Antibody Fv design review against a Pseudomonadaceae acyl carrier protein

The antibody covered a mostly helical surface of the acyl carrier protein from Pseudomonadaceae, made up of the N-terminus, the first and last helices, and neighbouring loops. Hydrophobic side chains lay among acidic and basic ones across this surface.

Target sequence: MVDLVEMRESIAKILSIPVDKLHGETRLENSENWDSMARIGIVAMVFEQARVSVSGEEIERVITLQDLFDLIDGKIKDAA

Starting design: VH: EVTLKESGPALVKPTQTLTLTCTFSGFSFTRIALAVGWIRQPPGKALEWLANILSDDKKYYNPSLKNRLTISKDTSKNQVVLTMTNMDPVDTATYYCARGDSNRFDVWGQGTMVTVSS VL: DIQMTQSPSSLSASVGDRVTITCLASEDIYSALAWYQQKPGKAPKLLIYAAKSLESGVPSRFSGSGSGTDYTLTISSLQPEDFATYYCQQGYRKTLTFGGGTKVEIK

In silico complex, binder last:
């Protein structure tokens, strides 16, 4: 089990946006705070919470929150 | 091969406590994404999730039943145990244990029928 | 708690028909949705996870779609062995919930 509620809350905090503004279709790439430091923070958070490694190149290709969750799920399934 | 098997009494009297054991094999309960869960199904009715226990020992319960449920694990025996207090005839159901991986149940036990009757 | 509203509750269709089953979540579940098939007297079987991904060994006539709160299971060409009840399940919140089920009967 992965706590997707906690993960979504952590992403909102890293991006400095209200969690109620962060929807599945929200384009992370359009956030003013979607920079290299935020992406590094998200990669670190994903490892802490899900114990999977997402590369910097993979996180850079993420467009929406839903894309990010799909990427993480794929990493978890591959680690199995 | 991943397998899970439920065991426990087929008949329970009202007010008694039900104890069910899930014995699993074919995986180690060590990856963070893994859980073992319990799901019940009254005859002819929908699936109802009861509880999950995670590999790191976090526990989650159906909010409508959480005061009646306790879930625990014994990793040395490959077992997960569910207890449900104050049983009632409406709790008559087939009880399944299942492996959770990434928030879905990918392998299920065959289920065990529990009848609650005087 | 996330309520999962599944429709229809039952349907009857012919072999070869395209069958569509819907699942509505009371809030966004971010594609954390699974579909299960259950045949009489058997345990449920996972068909689709992460809304769209087909579990290994599941026939390609099954597909999932949707986002946000609205999700769909499609059987592109119904087969006799697809007589079953189908359930959706959200996995976004730690307190998991199932839909009420859809019974599919073959004419």
């Amino acid at each position: 089990m992965v706590d997707l509620v906690e993960m979504r809350e952590s992403i909102a905090k890293i991006l400095s946006i209200p969690v109620d503004k962060l929807h599945g279709e929200t384009r992370l790439e359009n956030s003013e705070n979607w920079d290299s430091m935020a992406r590094i923070g998200i990669v670190a958070m994903v490892f802490e919470q899900a114990r999977v490694s997402v590369s910097g190149e993979e996180i850079e290709r993420v467009i929406t929150l839903q894309d990010l969750f799909d990427l993480i799920d794929g990493k978890i399934k591959d680690a199995a | 091969e991943v397998t899970l098997k439920e065991s426990g009494p087929a008949l329970v009297k009202p007010t008694q406590t039900l104890t069910l054991t899930c014995t699993f094999s074919g995986f180690s309960f060590t990856r963070i994404a893994l859980a073992v869960g319990w799901i019940r199904q009254p005859p002819g009715k929908a699936l109802e999730w009861l509880a999950n226990i995670l590999s790191d020992d976090k526990k989650y319960y159906n909010p409508s039943l959480k005061n009646r449920l306790t879930i625990s694990k014994d990793t040395s025996k490959n077992q997960v145990v569910l207890t449900m207090t104050n049983m009632d005839p409406v709790d008559t159901a087939t009880y399944y244990c299942a492996r959770g991986d990434s928030n879905r149940f990918d392998v299920w036990g065959q289920g065990t029928m529990v009848t609650v009757s005087s | 708690d996330i309520q999962m509203t599944q429709s229809p509750s039952s349907l009857s269709a012919s072999v070869g028909d395209r069958v569509t089953i819907t699942c509505l979540a009371s809030e966004d579940i971010y594609s954390a949705l699974a579909w299960y098939q259950q045949k009489p007297g058997k345990a449920p079987k996972l068909l689709i996870y992460a809304a769209k991904s087909l579990e290994s060994g599941v026939p390609s006539r099954f597909s999932g779609s949707g986002s946000g709160t609205d999700y769909t299971l499609t059987i592109s060409s119904l087969q006799p062995e697809d007589f079953a009840t189908y359930y959706c399940q959200q996995g976004y919140r730690k307190t998991l919930t199932f839909g009420g089920g859809t019974k599919v009967e073959i004419k």

All structures and outcomes here were computed predictions, and none was confirmed by experiment. Numbering runs sequentially along each chain shown, with antibody residues marked heavy or light. Each trial was made from the running best and compared with it, beginning with the starting design.

Trial 1 combined heavy I32P in CDR-H1 with light K94T in CDR-L3, and the pair ranked higher, becoming the running best. The isoleucine had rested against target A50 and R51, while proline kept only R51. Threonine still packed against target D3 but gave up the lysine's salt bridge to it. These losses did not explain the gain, and neither replacement could be credited alone.

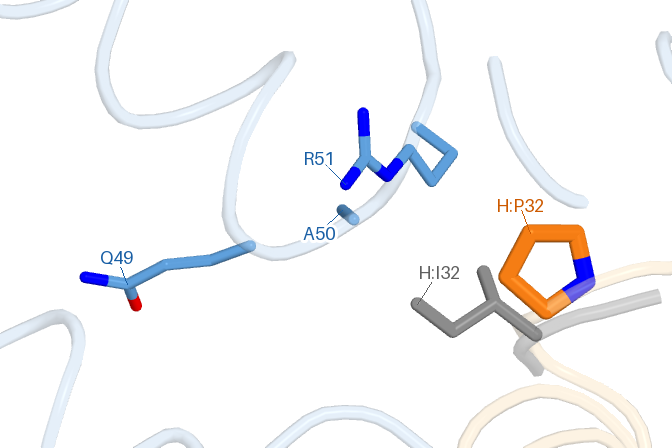
Heavy I32P near target Q49, A50 and R51, with the old side chain in gray, the new one in orange and target residues in blue. The close-ups each come from a single predicted structure, whose polar contacts are dashed; the text goes by what most predictions agree on, which may be fewer bonds.

Trial 2, light S53N in CDR-L2, was expected to be a stronger binder and was carried forward. Neither serine nor asparagine touched the target consistently. Elsewhere, heavy S102 gained packing against target I76, so the benefit may have been indirect.

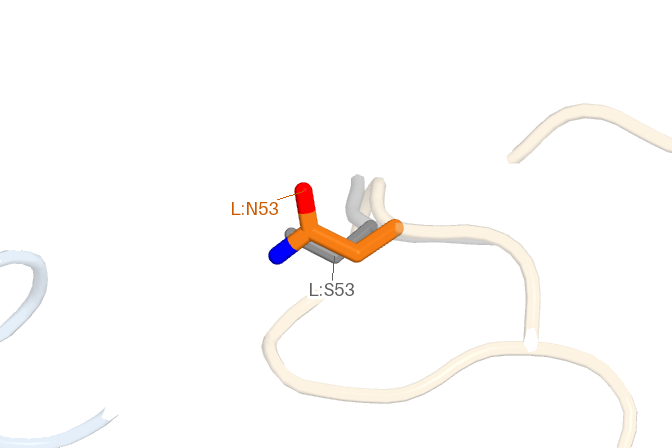
Light S53N, with no target residue close enough to be drawn.

In trial 3, light Y30F in CDR-L1 ranked higher and joined the running best. Phenylalanine kept the tyrosine's packing against target R8, H23, G24, L65 and F69, as well as the backbone hydrogen bond to target Q66. Only the hydrogen bond to target R8 disappeared. This partly hydrophobic patch may have suited a plain ring better, since a hydroxyl must shed water to enter an interface and its hydrogen bond does not always repay that cost.

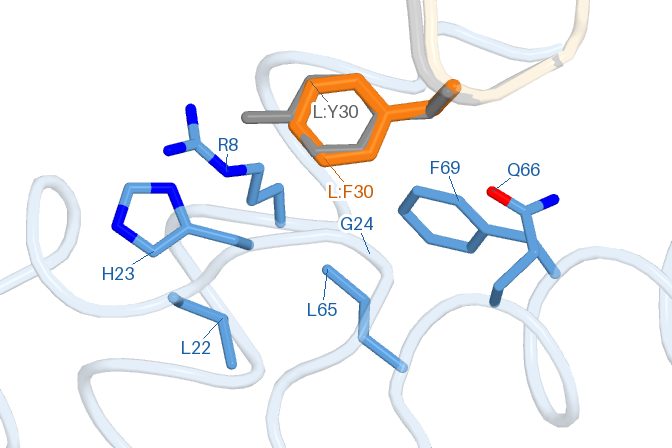
Light Y30F among target R8, H23, G24, L65, Q66 and F69.

Trial 4 introduced heavy P32D and heavy A35R, both in CDR-H1, and ranked far lower. The proline had packed against target R51 and the alanine had just grazed target M1, but the variant could not be placed reliably on the target. A long, charged arginine may have been hard to fit in an alanine's space, although its effect could not be separated from the aspartate's.

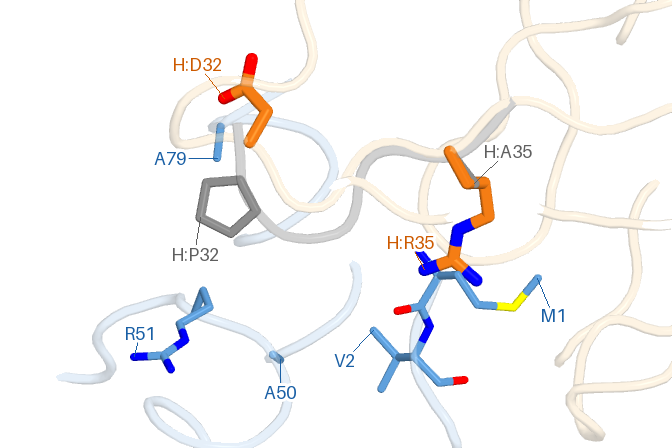
Heavy P32D and heavy A35R laid onto the earlier design's pose, near target M1, V2, A50, R51 and A79.

With light Y92F in CDR-L3, trial 5 was expected to be a weaker binder. The ring still lay against target L4 and V5, and heavy A35 gained packing on target M1, but the hydrogen bond to target R8 was gone. This hydroxyl appeared to be useful, unlike the one at light position 30, even though both had bonded to the same arginine.

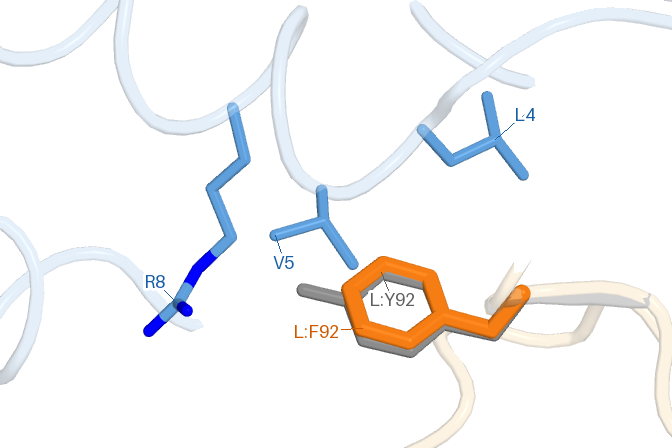
Light Y92F beside target L4, V5 and R8.

Trial 6 made the replacement light G91Y in CDR-L3, which ranked far lower. Glycine had only brushed target L4, and the much larger tyrosine did no more, so the contacts left the drop unexplained. The loop may have needed the small size or backbone freedom of glycine.

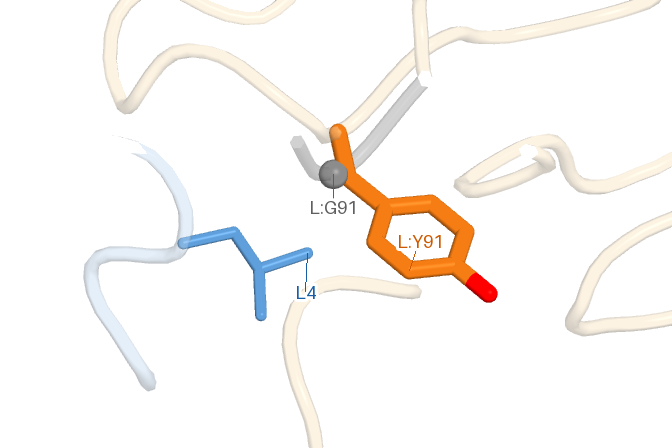
Light G91Y beside target L4.

The framework replacement light Y49L, in trial 7, ranked lower. Both side chains packed against target K77, so no partner was lost. A flat aromatic ring can lie along a lysine and interact favorably with its positive charge, which may be why leucine was a poorer substitute.

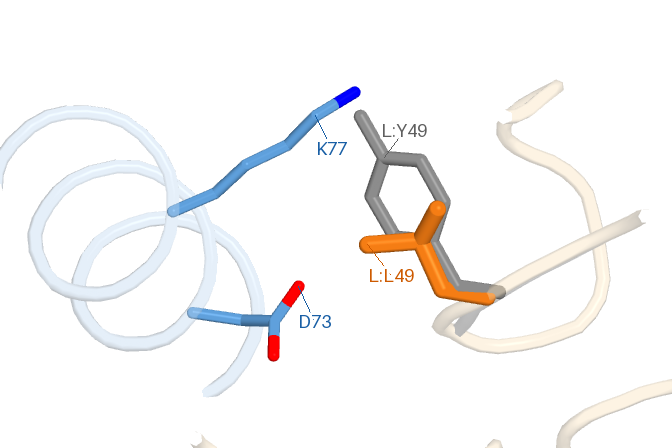
Light Y49L near target D73 and K77.

Trial 8, light F30Q, was expected to be a much weaker binder. Glutamine formed a hydrogen bond to the backbone of target G24 and still touched target F69. It lost the ring's packing against target R8, H23, G24 and L65, along with the backbone hydrogen bond to target Q66. The new polar contact apparently could not make up for the broad surface the ring had covered.

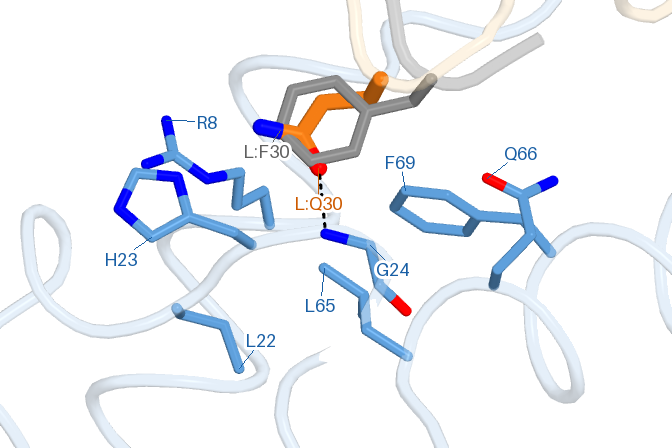
Light F30Q among target R8, H23, G24, L65, Q66 and F69.

In trial 9, heavy N103L in CDR-H3 ranked about level with the running best and was not kept. Asparagine had packed against target M1 and V2 and hydrogen-bonded to the V2 backbone, whereas leucine packed against target V2 and L4. Target M1 also lost contact with heavy N52 and heavy Y60 while gaining heavy A35. The new hydrophobic contacts may have roughly offset what was lost.

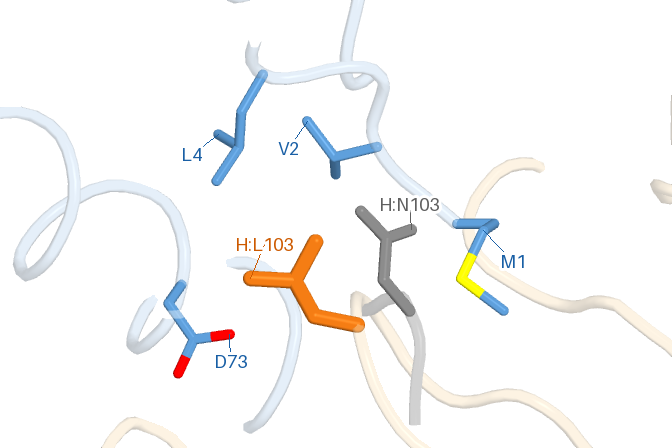
Heavy N103L near target M1, V2, L4 and D73.

Heavy A33P in CDR-H1, the replacement in trial 10, ranked far lower. The alanine's backbone had hydrogen-bonded to the backbone of target M1, and with proline no dependable binding arrangement emerged. Proline lacks an amide hydrogen and restricts the chain's shape, and either property could have disrupted that pairing.

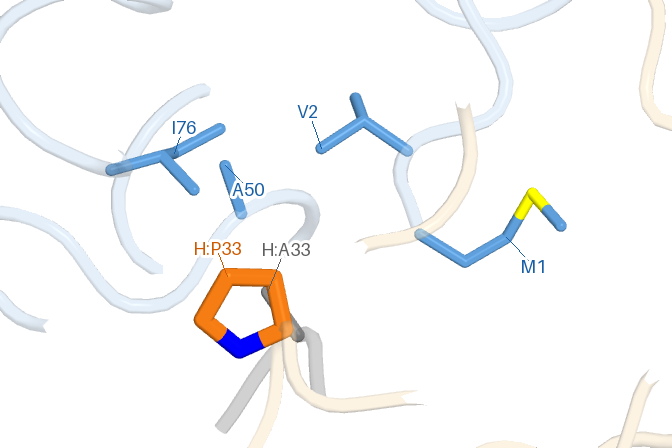
Heavy A33P laid onto the earlier design's pose, near target M1, V2, A50 and I76.

Trial 11 tried light T94N, and a much weaker binder was expected. In the running best, threonine packed against target M1 and D3. Asparagine exchanged that packing for a hydrogen bond to target D3, and heavy N52 and heavy Y60 also came away from target M1. Close packing around the target's N-terminus seemed to matter more than a polar bond to the aspartate, in keeping with the salt bridge given up in trial 1.

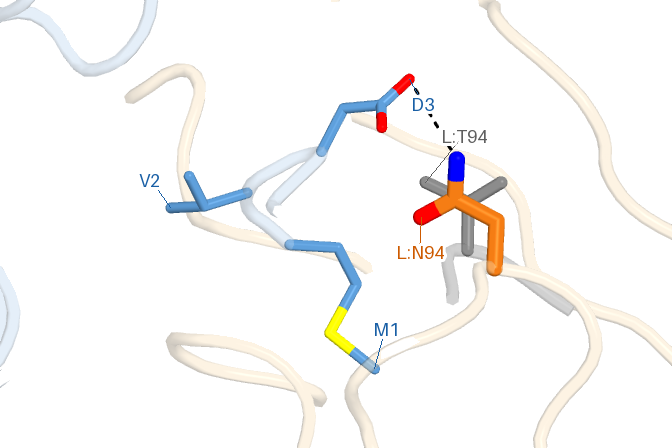
Light T94N beside target M1, V2 and D3.

Trial 12 paired heavy S102P with heavy R104K in CDR-H3 and ranked far lower. Proline stayed against target I76 but traded the serine's hydrogen bond to target D73 for a backbone-to-backbone bond with target M1. Lysine kept the arginine's salt bridge to target D73. Elsewhere, heavy R31 gained packing on target A79, light Y49 gained packing on target D73, and light S31 hydrogen-bonded to target Q66, while light F30 lost its contacts with target G24 and Q66. Such scattered changes suggested a shift in how the antibody sat, which could not be assigned to either replacement alone.

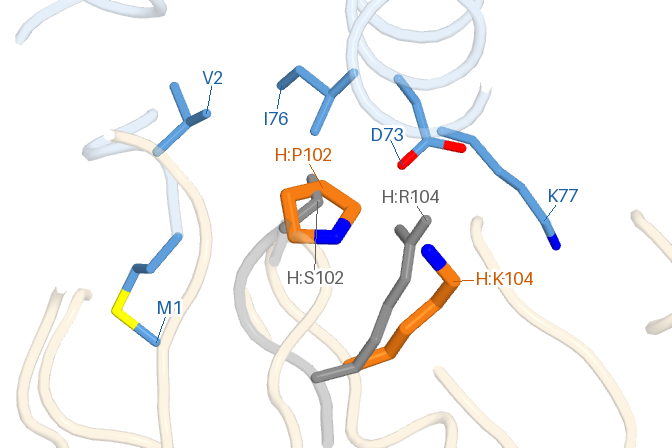
Heavy S102P and heavy R104K near target M1, V2, D73, I76 and K77.

In trial 13, heavy P32I together with heavy R104W was expected to give a much weaker binder. Proline had contacted target R51 and arginine had paired with target D73, but the variant's position on the target was too uncertain to read new contacts. Isoleucine had been tolerated in the starting design, making the loss of positive charge or the bulk of tryptophan a plausible cause, though no trial isolated it.

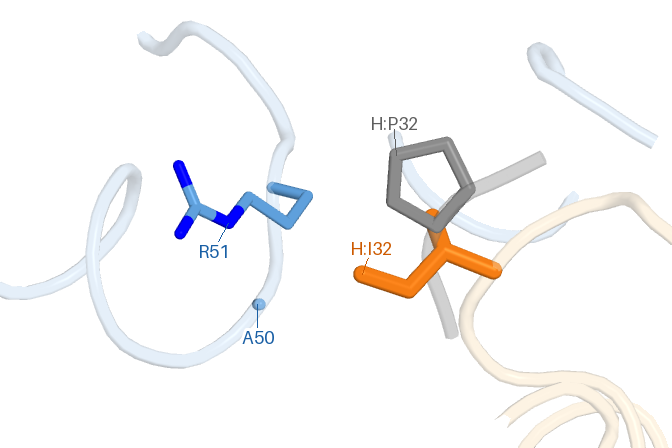
Heavy P32I beside target A50 and R51.

Light Y92E, in trial 14, ranked far lower. Glutamate made a salt bridge with target R8 in place of the tyrosine's hydrogen bond, but no longer packed against target L4 and V5. Light F30 also lost its packing on target G24 and F69 and its backbone bond to target Q66. Taken with trial 5, this suggested that both ring and hydroxyl contributed, and that a complementary charge could not stand in for them.

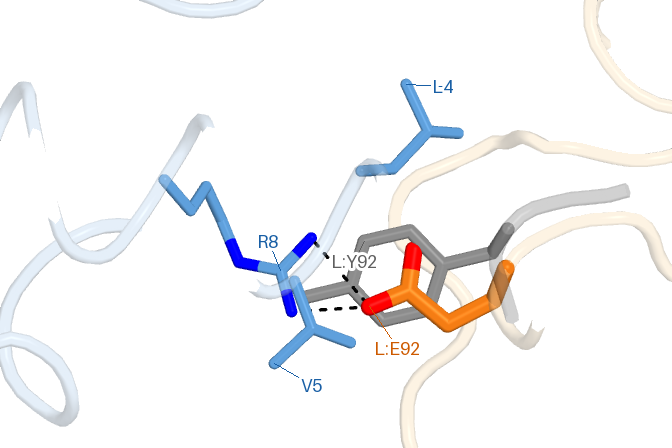
Light Y92E beside target L4, V5 and R8.

Trial 15 brought heavy N52K into CDR-H2, and the design ranked lower. Lysine packed against target M1 as asparagine had, while that methionine gained contact with heavy A35 and lost it with heavy Y60. The longer, charged side chain may have unsettled the fit around the methionine, but the contacts gave no firm explanation.

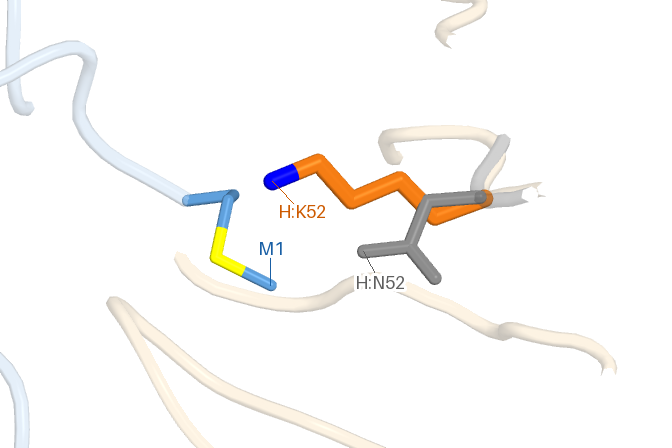
Heavy N52K beside target M1.

A weaker binder was expected from light F30L in trial 16. Leucine kept the packing against target L65 and F69 but lost target R8, H23 and G24 and the backbone bond to target Q66. The drop was smaller than with glutamine, suggesting that a hydrophobic side chain met part of the need and an aromatic ring was required to span the patch.

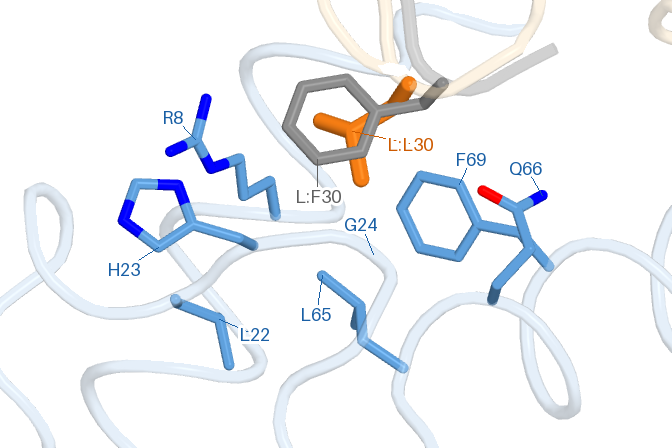
Light F30L among target R8, H23, G24, L65, Q66 and F69.

Trial 17, heavy L54G in CDR-H2, ranked higher and became the running best. Leucine had packed against target M1, whereas glycine made no lasting contact with the target. The contacts did not account for the gain, though glycine may have eased crowding or let the loop take a more favorable shape.

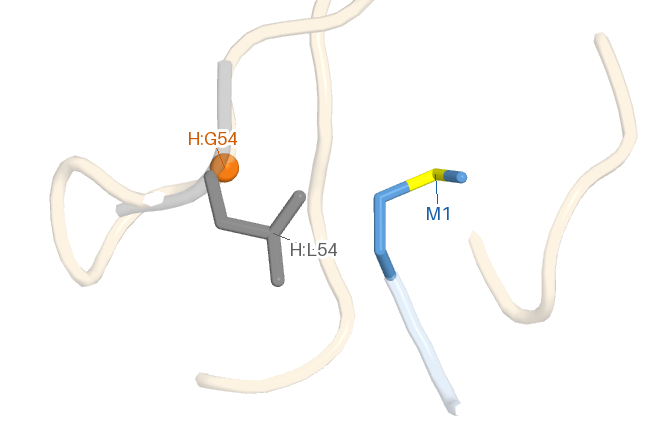
Heavy L54G near target M1.

The design from trial 17 was the best overall and was expected to be a much stronger binder than the start, with a confidently predicted interface. It carried heavy I32P, heavy L54G, light Y30F, light S53N and light K94T.

Final design: VH: EVTLKESGPALVKPTQTLTLTCTFSGFSFTRPALAVGWIRQPPGKALEWLANIGSDDKKYYNPSLKNRLTISKDTSKNQVVLTMTNMDPVDTATYYCARGDSNRFDVWGQGTMVTVSS VL: DIQMTQSPSSLSASVGDRVTITCLASEDIFSALAWYQQKPGKAPKLLIYAAKNLESGVPSRFSGSGSGTDYTLTISSLQPEDFATYYCQQGYRTTLTFGGGTKVEIK

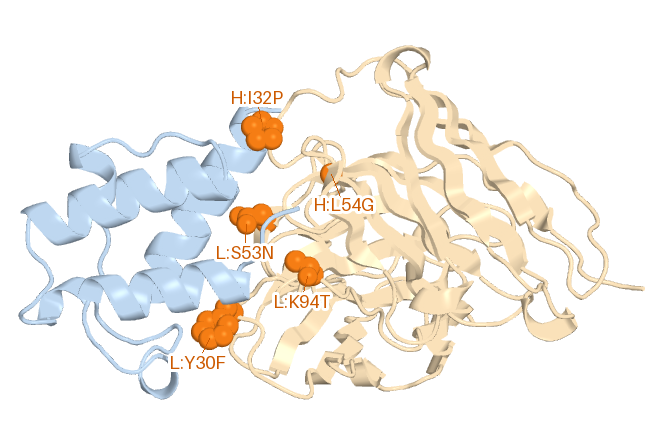
The whole final complex, with the target in pale blue, the binder in pale orange and side chains that differ from the start as orange spheres.

On the light chain, the predictions favored aromatic side chains: phenylalanine at position 30 across the patch around target L65 and F69, tyrosine at 92 to cover target L4 and V5 while bonding to R8, and tyrosine at 49 against target K77. They also favored close packing around target M1, supplied by heavy A35, heavy N52, heavy Y60, heavy N103, light T94 and light L96. Heavy position 103 accepted leucine about as well as asparagine, and heavy position 54 did better with glycine than leucine. Along the last helix, the best design met charge with opposite charge, pairing heavy R104 with target D73, light K52 with target D70 and light E55 with target K77, although none of these pairs was tested alone.

The predictions argued against aliphatic or polar substitutes for those rings, bulk at light 91, asparagine at light 94, proline at heavy 33 and lysine at heavy 52. The paired replacements involving heavy 35, 102 and 104 also fared poorly. Overall, they favored keeping broad packing on this target over trading it for a new hydrogen bond or salt bridge.